# Mutating a minibinder against interleukin-27 receptor subunit alpha

The binder covers a sheet face on a fibronectin type-III domain of human interleukin-27 receptor subunit alpha. This surface mixes an exposed tryptophan, valines and threonines with charged side chains, and beside it a short helix and loop present leucines. The binder, a 64-residue miniprotein, meets it with three strands.

Target sequence: APRSVAVSSIAGSTELLVTWQPGPGEPLEHVVDWARDGDPLEKLNWVRLPPGNLSALLPGNFTVGVPYRITVTAVSASGLASASSVWGFREELAPL

Starting binder sequence: LSAAVRARAEATAERGKRRIEAEYGPRSEFIFWRIELMDDGTVPVILFFLVDGEPDPLVIRVPQ

Co-folded model of the target and the binder:
């Protein structure tokens, strides 16, 4: 599974940055999916990342202070997938 | 996860995969599945598909 999954806010942006470290194996890709706390799982958003990527900028207008469940999955050629999940928040970072 | 929970999740994922493939046929492309651990203790299986190769992927939840 991906290790050390972390979520960061970006000053001047409504998007969230997700970073991770590689787990065991050689995945074909990583997928990051996310949903607002309280939303049905069918409303998940997701993006696919090349295997060498250790970060993803999640597109969207994330609501400040609302928890999002964020999952990073390593997907292998054999179809085996392993995932790590965290809660993440957008913080308003003033440019002062 | 126990081996029994893993085996049940795999069976659930296969059931959901077959359902979507029957509905969409060759328009669907299965990518992967994962489980979700809900606060109520349930462990649904979430399947990730592409439909017509578009970047607007289909996500479905299949209860175990």
């Amino acid at each position: 599974a991906p290790r050390s999954v972390a979520v960061s806010s970006i000053a001047g942006s409504t998007e969230l940055l997700v970073t991770w470290q590689p787990g065991p194996g050689e995945p074909l890709e990583h997928v990051v999916d996310w949903a607002r706390d309280g939303d049905p799982l069918e409303k998940l958003n997701w993006v696919r990342l090349p295997p060498g990527n250790l970060s993803a900028l999640l597109p969207g207008n994330f609501t400040v202070g609302v928890p999002y469940r964020i999952t990073v999955t390593a997907v292998s050629a054999s179809g085996l997938a392993s995932a790590s999940s965290v809660w993440g928040f957008r913080e308003e970072l003033a440019p002062l | 996860l126990s081996a029994a929970v893993r085996a049940r999740a795999e069976a659930t994922a296969e059931r959901g995969k077959r359902r979507i493939e029957a509905e969409y046929g060759p328009r669907s492309e299965f990518i992967f599945w994962r489980i979700e651990l809900m606060d109520d203790g349930t462990v649904p299986v979430i399947l990730f598909f592409l439909v017509d190769g578009e970047p607007d992927p289909l996500v479905i939840r299949v209860p175990q």

All structures and outcomes here are computed, and none is measured in an experiment.

At the start, binder Phe32 rests on target Val31, Thr73, Val75 and Ala81. Binder Arg34 forms a salt bridge with target Asp33 and a hydrogen bond to target Thr71, while binder Phe48 lies against target Asp33, Leu44 and Trp46. Each step mutates the working design, meaning the best binder so far, and is compared with it.

## Step 1: p.Pro44Tyr

Does p.Pro44Tyr damage the interface with the target?

No, it is predicted to benefit binding. In the binder's second strand, Pro44 only grazes target Leu41, whereas tyrosine settles against it. The larger side chain probably covers this exposed leucine better, and tyrosine also suits a strand better than proline does. Nearby contacts shift, and binder Glu36 loses its salt bridge to target Arg69. Tyr44 joins the working design.

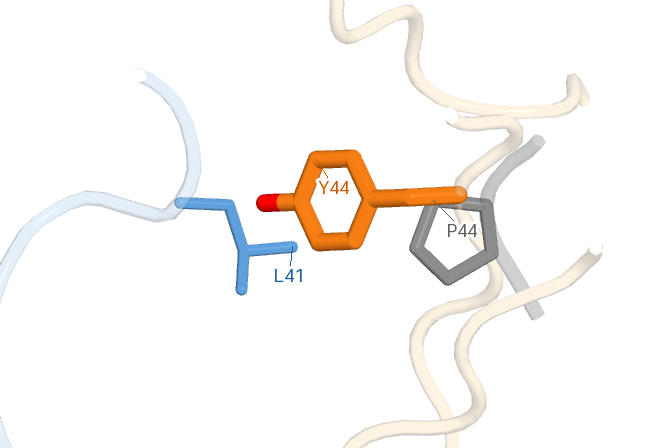
The p.Pro44Tyr site, with the old side chain in gray, the new one in orange and target Leu41 in blue. These views use one predicted model apiece and draw its polar contacts as dashes; only those that persist from model to model count as bonds in the text.

## Step 2: p.Pro57Lys

What happens to binding in the p.Pro57Lys variant?

Predicted binding goes up. Binder Pro57, in the third strand, touches target Leu44. Lysine stretches along target Glu42, Lys43 and Leu44 and hydrogen-bonds to the backbone of Glu42 and Leu44. Its flexible stem and amino tip seem well suited to reaching backbone carbonyls. Binder Asp56 also gains a backbone hydrogen bond to target Trp46, although binder Leu50 loses touch with that residue. Lys57 is carried forward.

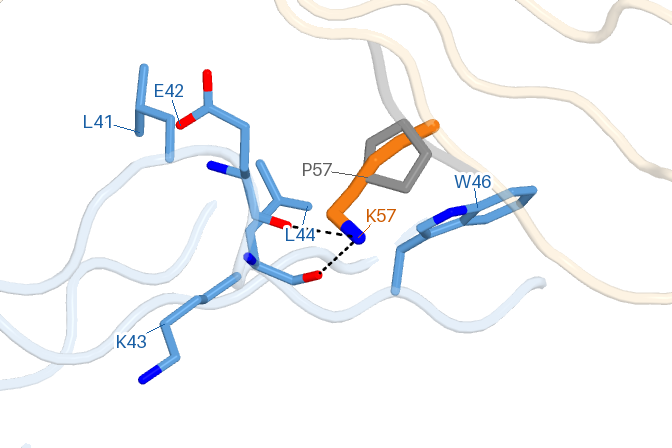
The p.Pro57Lys site with target Leu41, Glu42, Lys43, Leu44 and Trp46.

## Step 3: p.Ile31Val and p.Asp56Glu

Is p.Ile31Val together with p.Asp56Glu deleterious to binding?

No, the pair is predicted to be neutral. Valine in the binder's first strand touches target Arg48 as isoleucine does. Binder Glu56 keeps the hydrogen bond to target Trp46, plausibly because a backbone bond depends little on the side chain. Neither mutation is kept.

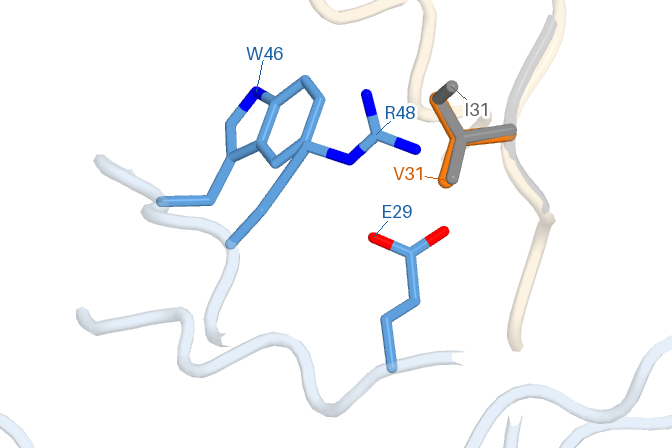
The p.Ile31Val site with target Glu29, Trp46 and Arg48.

## Step 4: p.Met38Asp

Does p.Met38Asp harm the interface?

No, binding is expected to hold. Binder Met38, in the first strand, leans on target Leu41, while aspartate finds no lasting contact. Binder Asp39 also comes near the like-charged target Asp37. Both changes look unfavorable, so the tolerance suggests that methionine is dispensable, perhaps because binder Tyr44 also covers that leucine. The working design retains Met38.

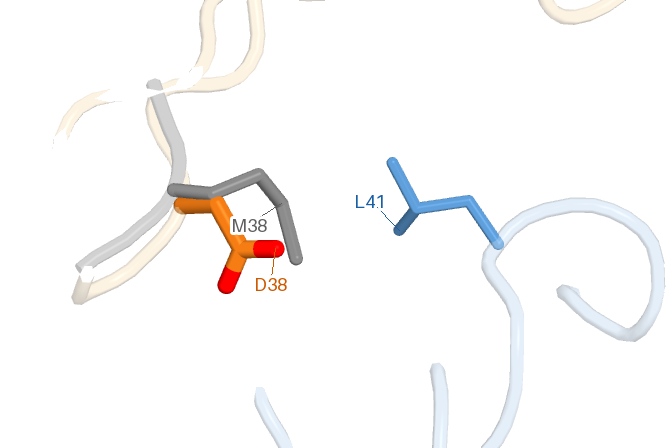
The p.Met38Asp site with target Leu41.

## Step 5: p.Thr12Ile and p.Pro55Arg

How does binding respond to p.Thr12Ile with p.Pro55Arg?

It rises slightly in the prediction. Position 12, in the binder's helix, has no stable target contact with either residue. In the third strand, binder Pro55 touches target Trp46; arginine keeps that contact, extends to target Val47 and hydrogen-bonds to the Trp46 backbone. Arginine makes the visible difference at the interface, but the paired mutations prevent assigning it the gain. Both enter the working design.

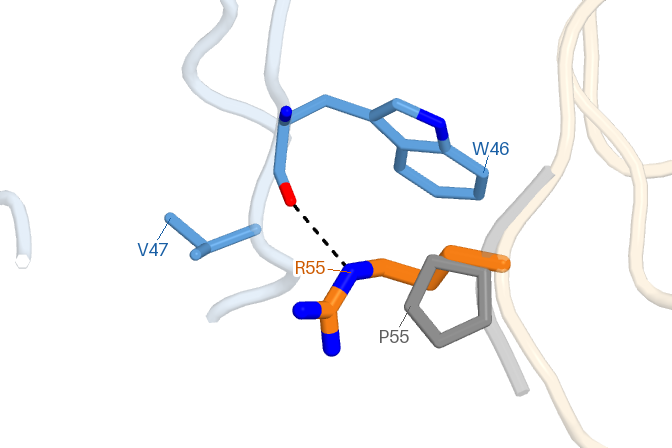
The p.Pro55Arg site with target Trp46 and Val47.

## Step 6: p.Phe32Thr and p.Phe48Trp

Are p.Phe32Thr and p.Phe48Trp jointly deleterious?

No, their computed effect is neutral. In the binder's first strand, Thr32 gives up target Ala81 but still touches target Val31, Thr73 and Val75, and it hydrogen-bonds to the backbone of target Ala74 and Ser76. In the second strand, binder Trp48 keeps the phenylalanine's partners and also reaches target Val31.

Among other shifts, binder Glu29 gains a salt bridge to target Arg48, and binder Arg34 loses its hydrogen bond to target Thr71. Gains and losses may cancel. Neither mutation is adopted.

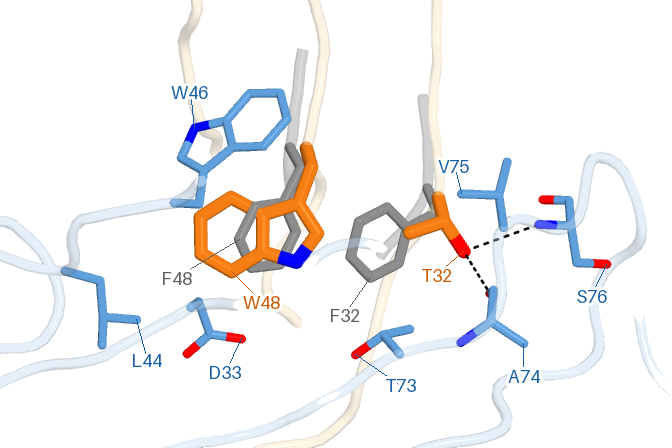
The p.Phe32Thr and p.Phe48Trp sites with target Asp33, Leu44, Trp46 and Thr73 through Ser76.

## Step 7: p.Arg55Phe

Does p.Arg55Phe damage the interface?

Yes, predicted binding suffers. Binder Phe55 lies against target Trp46, Val47 and Arg48, a wider reach than arginine's, but its ring cannot hydrogen-bond to the Trp46 backbone. Proline lacks that bond too, so the trouble may lie in placing a bulky nonpolar ring beside polar backbone. Arg55 stays.

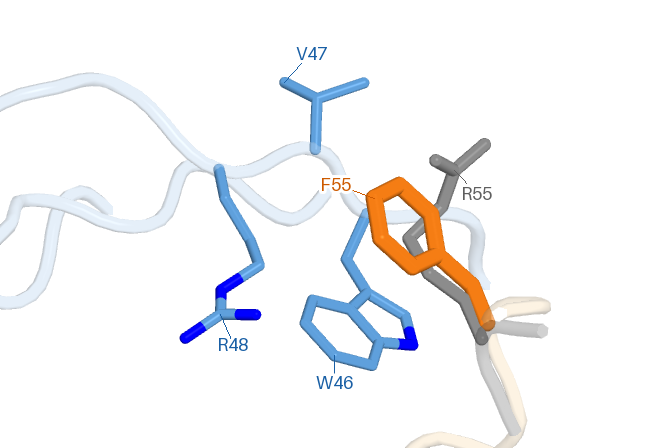
The p.Arg55Phe site with target Trp46, Val47 and Arg48.

## Step 8: p.Tyr44Met and p.Asp56Thr

What happens to binding with p.Tyr44Met and p.Asp56Thr?

It is predicted to stay put. Binder Met44 covers target Leu41 as tyrosine does, and binder Ile46 now touches it too, suggesting that hydrophobic bulk serves here without an aromatic ring. Binder Thr56 preserves the backbone hydrogen bond to target Trp46 despite having no charge. The working design is unchanged.

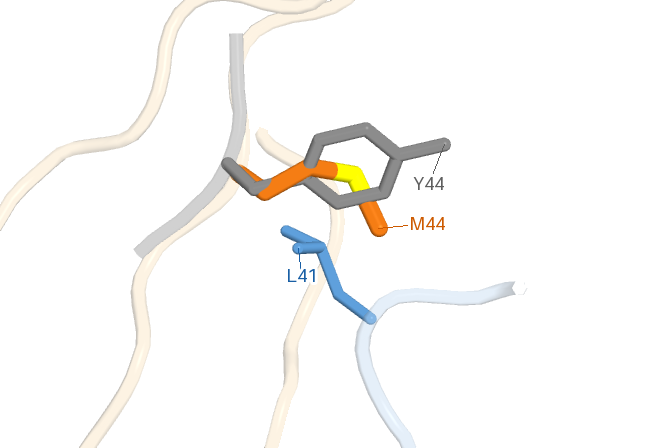
The p.Tyr44Met site with target Leu41.

## Step 9: p.Asp56Trp and p.Lys57Tyr

Is the combination of p.Asp56Trp and p.Lys57Tyr deleterious?

Yes, it is modelled as deleterious. Binder Trp56 maintains the backbone bond to target Trp46. Binder Tyr57 still touches and hydrogen-bonds to target Leu44, but loses lysine's hold on target Glu42 and Lys43. Binder Glu36 and Met38 also slip off target Leu41. The lost lysine contacts are a plausible cause, although the bulky tryptophan may contribute. Both mutations are set aside.

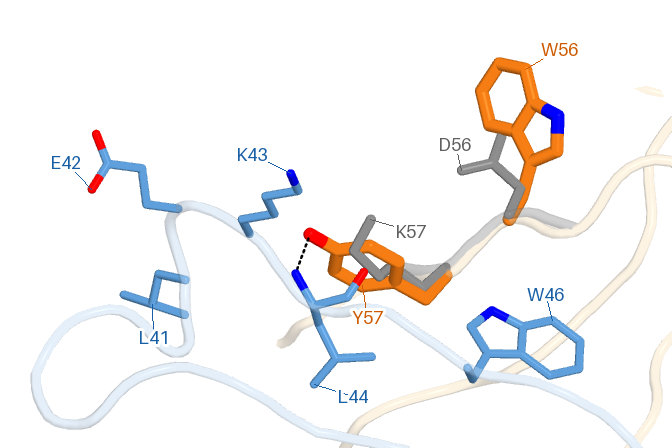
The p.Asp56Trp and p.Lys57Tyr sites with target Leu41 through Leu44 and Trp46.

## Step 10: p.Lys57Gly

Does p.Lys57Gly impair the interface?

Yes, predicted binding suffers greatly. Glycine retains none of lysine's contacts with target Glu42, Lys43 and Leu44, and binder Asp56 loses its backbone bond to target Trp46. A restored salt bridge between binder Glu36 and target Arg69 does not make up the loss. This lone mutation suggests that lysine both grips the target and steadies its own strand, which flexible glycine would loosen. Lys57 remains.

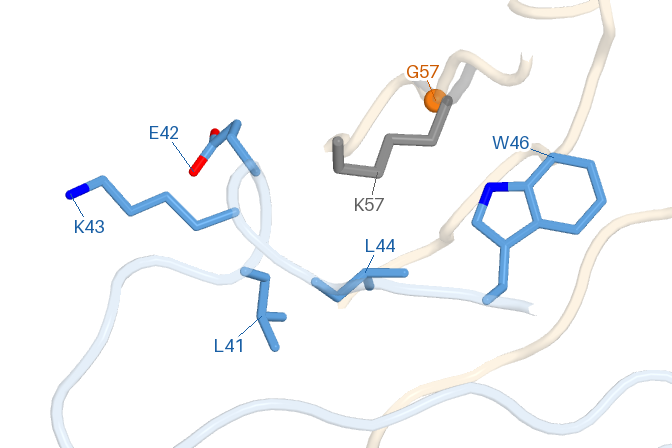
The p.Lys57Gly site with target Leu41 through Leu44 and Trp46.

## Step 11: p.Ile31Leu and p.Phe48Tyr

What becomes of binding with p.Ile31Leu and p.Phe48Tyr?

Computed binding stays about level. Binder Leu31 keeps target Arg48 and adds target Trp46. Binder Tyr48 hydrogen-bonds to target Asp33, a natural partner for its hydroxyl, and stays against target Trp46 while losing target Leu44. The exchange of contacts appears roughly even, and neither mutation is retained.

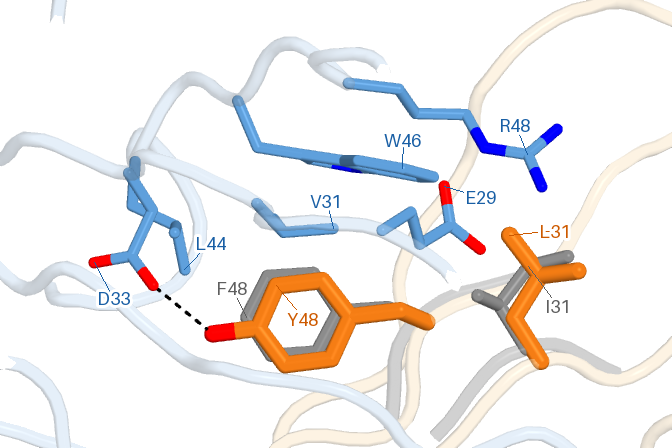
The p.Ile31Leu and p.Phe48Tyr sites with target Glu29, Val31, Asp33, Leu44, Trp46 and Arg48.

## Step 12: p.Tyr44Pro and p.Arg55Pro

Is it deleterious to combine p.Tyr44Pro and p.Arg55Pro?

Yes, restoring these prolines weakens predicted binding. Binder Pro55 touches target Trp46 but loses the bond to its backbone and the contact with target Val47. Binder Pro44 still meets target Leu41, and binder Arg61 gains a salt bridge to target Glu42, so contacts explain the decline only partly. Proline's rigid backbone and missing amide hydrogen may also disturb the strands. The working design keeps Tyr44 and Arg55.

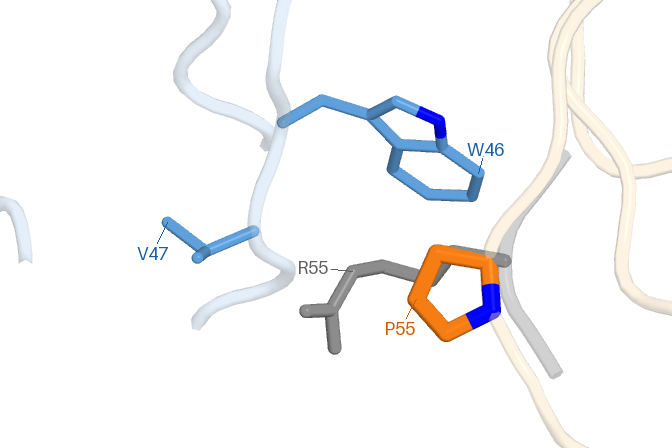
The p.Arg55Pro site with target Trp46 and Val47.

## Step 13: p.Lys57Leu and p.Gln64Ala

Do p.Lys57Leu and p.Gln64Ala damage the interface?

Yes, binding is expected to suffer. Binder Leu57 rests against target Glu42, Leu44 and Trp46, but its side chain cannot donate hydrogen bonds. Binder Asp56 also loses its backbone bond to target Trp46. The binder's terminal position 64 has no lasting target contact either way, so the likelier explanation is that nonpolar contact cannot replace lysine's polar tip. Neither mutation is kept.

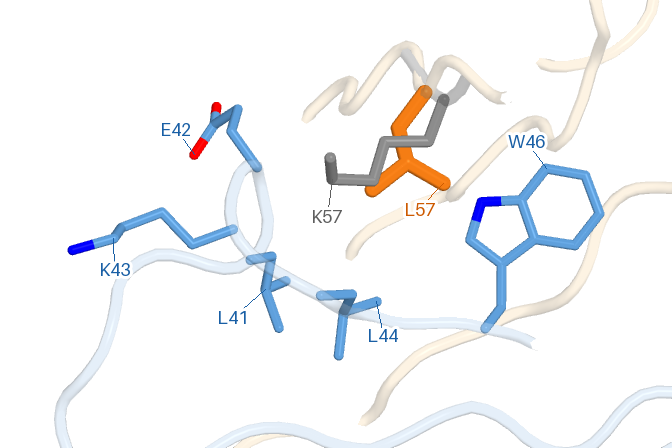
The p.Lys57Leu site with target Leu41 through Leu44 and Trp46.

## Step 14: p.Glu10Arg and p.Arg55Pro

What happens to binding with p.Glu10Arg and p.Arg55Pro?

It is predicted to remain about the same. Neither residue at position 10, in the binder's helix, engages the target steadily. Binder Pro55 again keeps only its contact with target Trp46, and binder Ile31 loses target Arg48. Unless binder Arg10 compensates indirectly, Arg55 offers little over proline, which points toward binder position 44 as the larger factor in step 12. The working design stands.

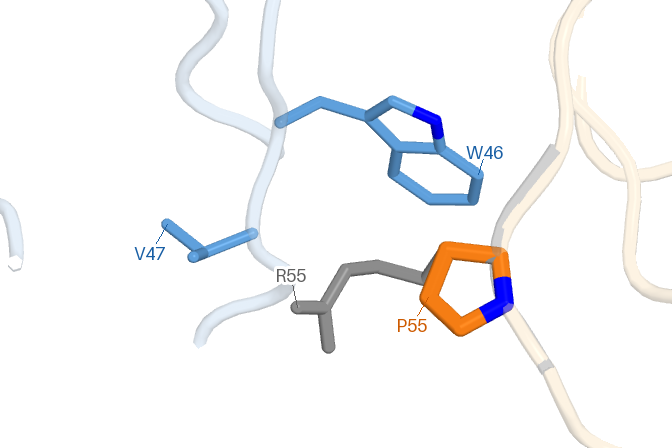
The p.Arg55Pro site with target Trp46 and Val47.

## The resulting design

The best design is the one from step 5, carrying p.Thr12Ile, p.Pro44Tyr, p.Pro55Arg and p.Pro57Lys. Its predicted binding is far better than the starting binder's, and its interface is modelled with confidence.

Final binder sequence: LSAAVRARAEAIAERGKRRIEAEYGPRSEFIFWRIELMDDGTVYVILFFLVDGERDKLVIRVPQ

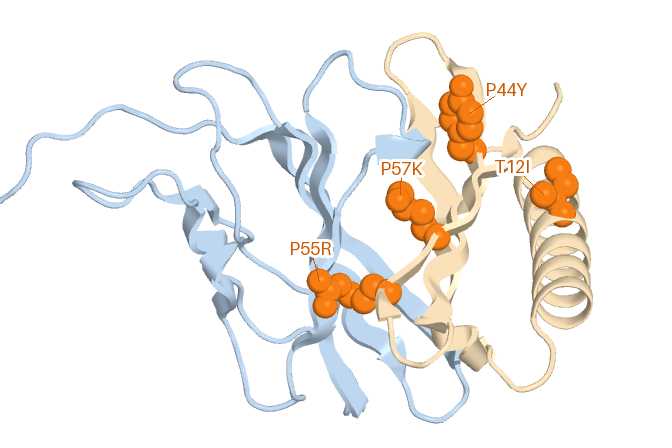
The whole final complex, with the target in pale blue, the binder in pale orange and the side chains that differ from the start as orange spheres.

## What this target wants from a binder

The predictions most clearly favor lysine at binder position 57, where a long hydrogen-bond donor can follow target Glu42 through Leu44 and reach their backbone. They also favor a sizeable hydrophobic side chain, tyrosine or methionine, at binder position 44 over target Leu41. Arginine at binder position 55 offers at most a small advantage over proline. Binder position 56 bonds to target Trp46 through the backbone and accepts aspartate, glutamate or threonine.

Across the sheet face, the favored design sets binder Phe32 on the patch around target Val75, binder Arg34 against target Asp33, and an aromatic ring at binder position 48 against target Trp46. These contacts are not tested individually, though paired mutations tolerate threonine at binder position 32, tryptophan or tyrosine at 48, and valine or leucine at 31.

The predictions argue against glycine above all at binder position 57, and also against proline and probably leucine or tyrosine there. They likewise disfavor proline at binder position 44 and phenylalanine at 55. Where this target exposes backbone, they favor side chains that can hydrogen-bond to it over added nonpolar bulk.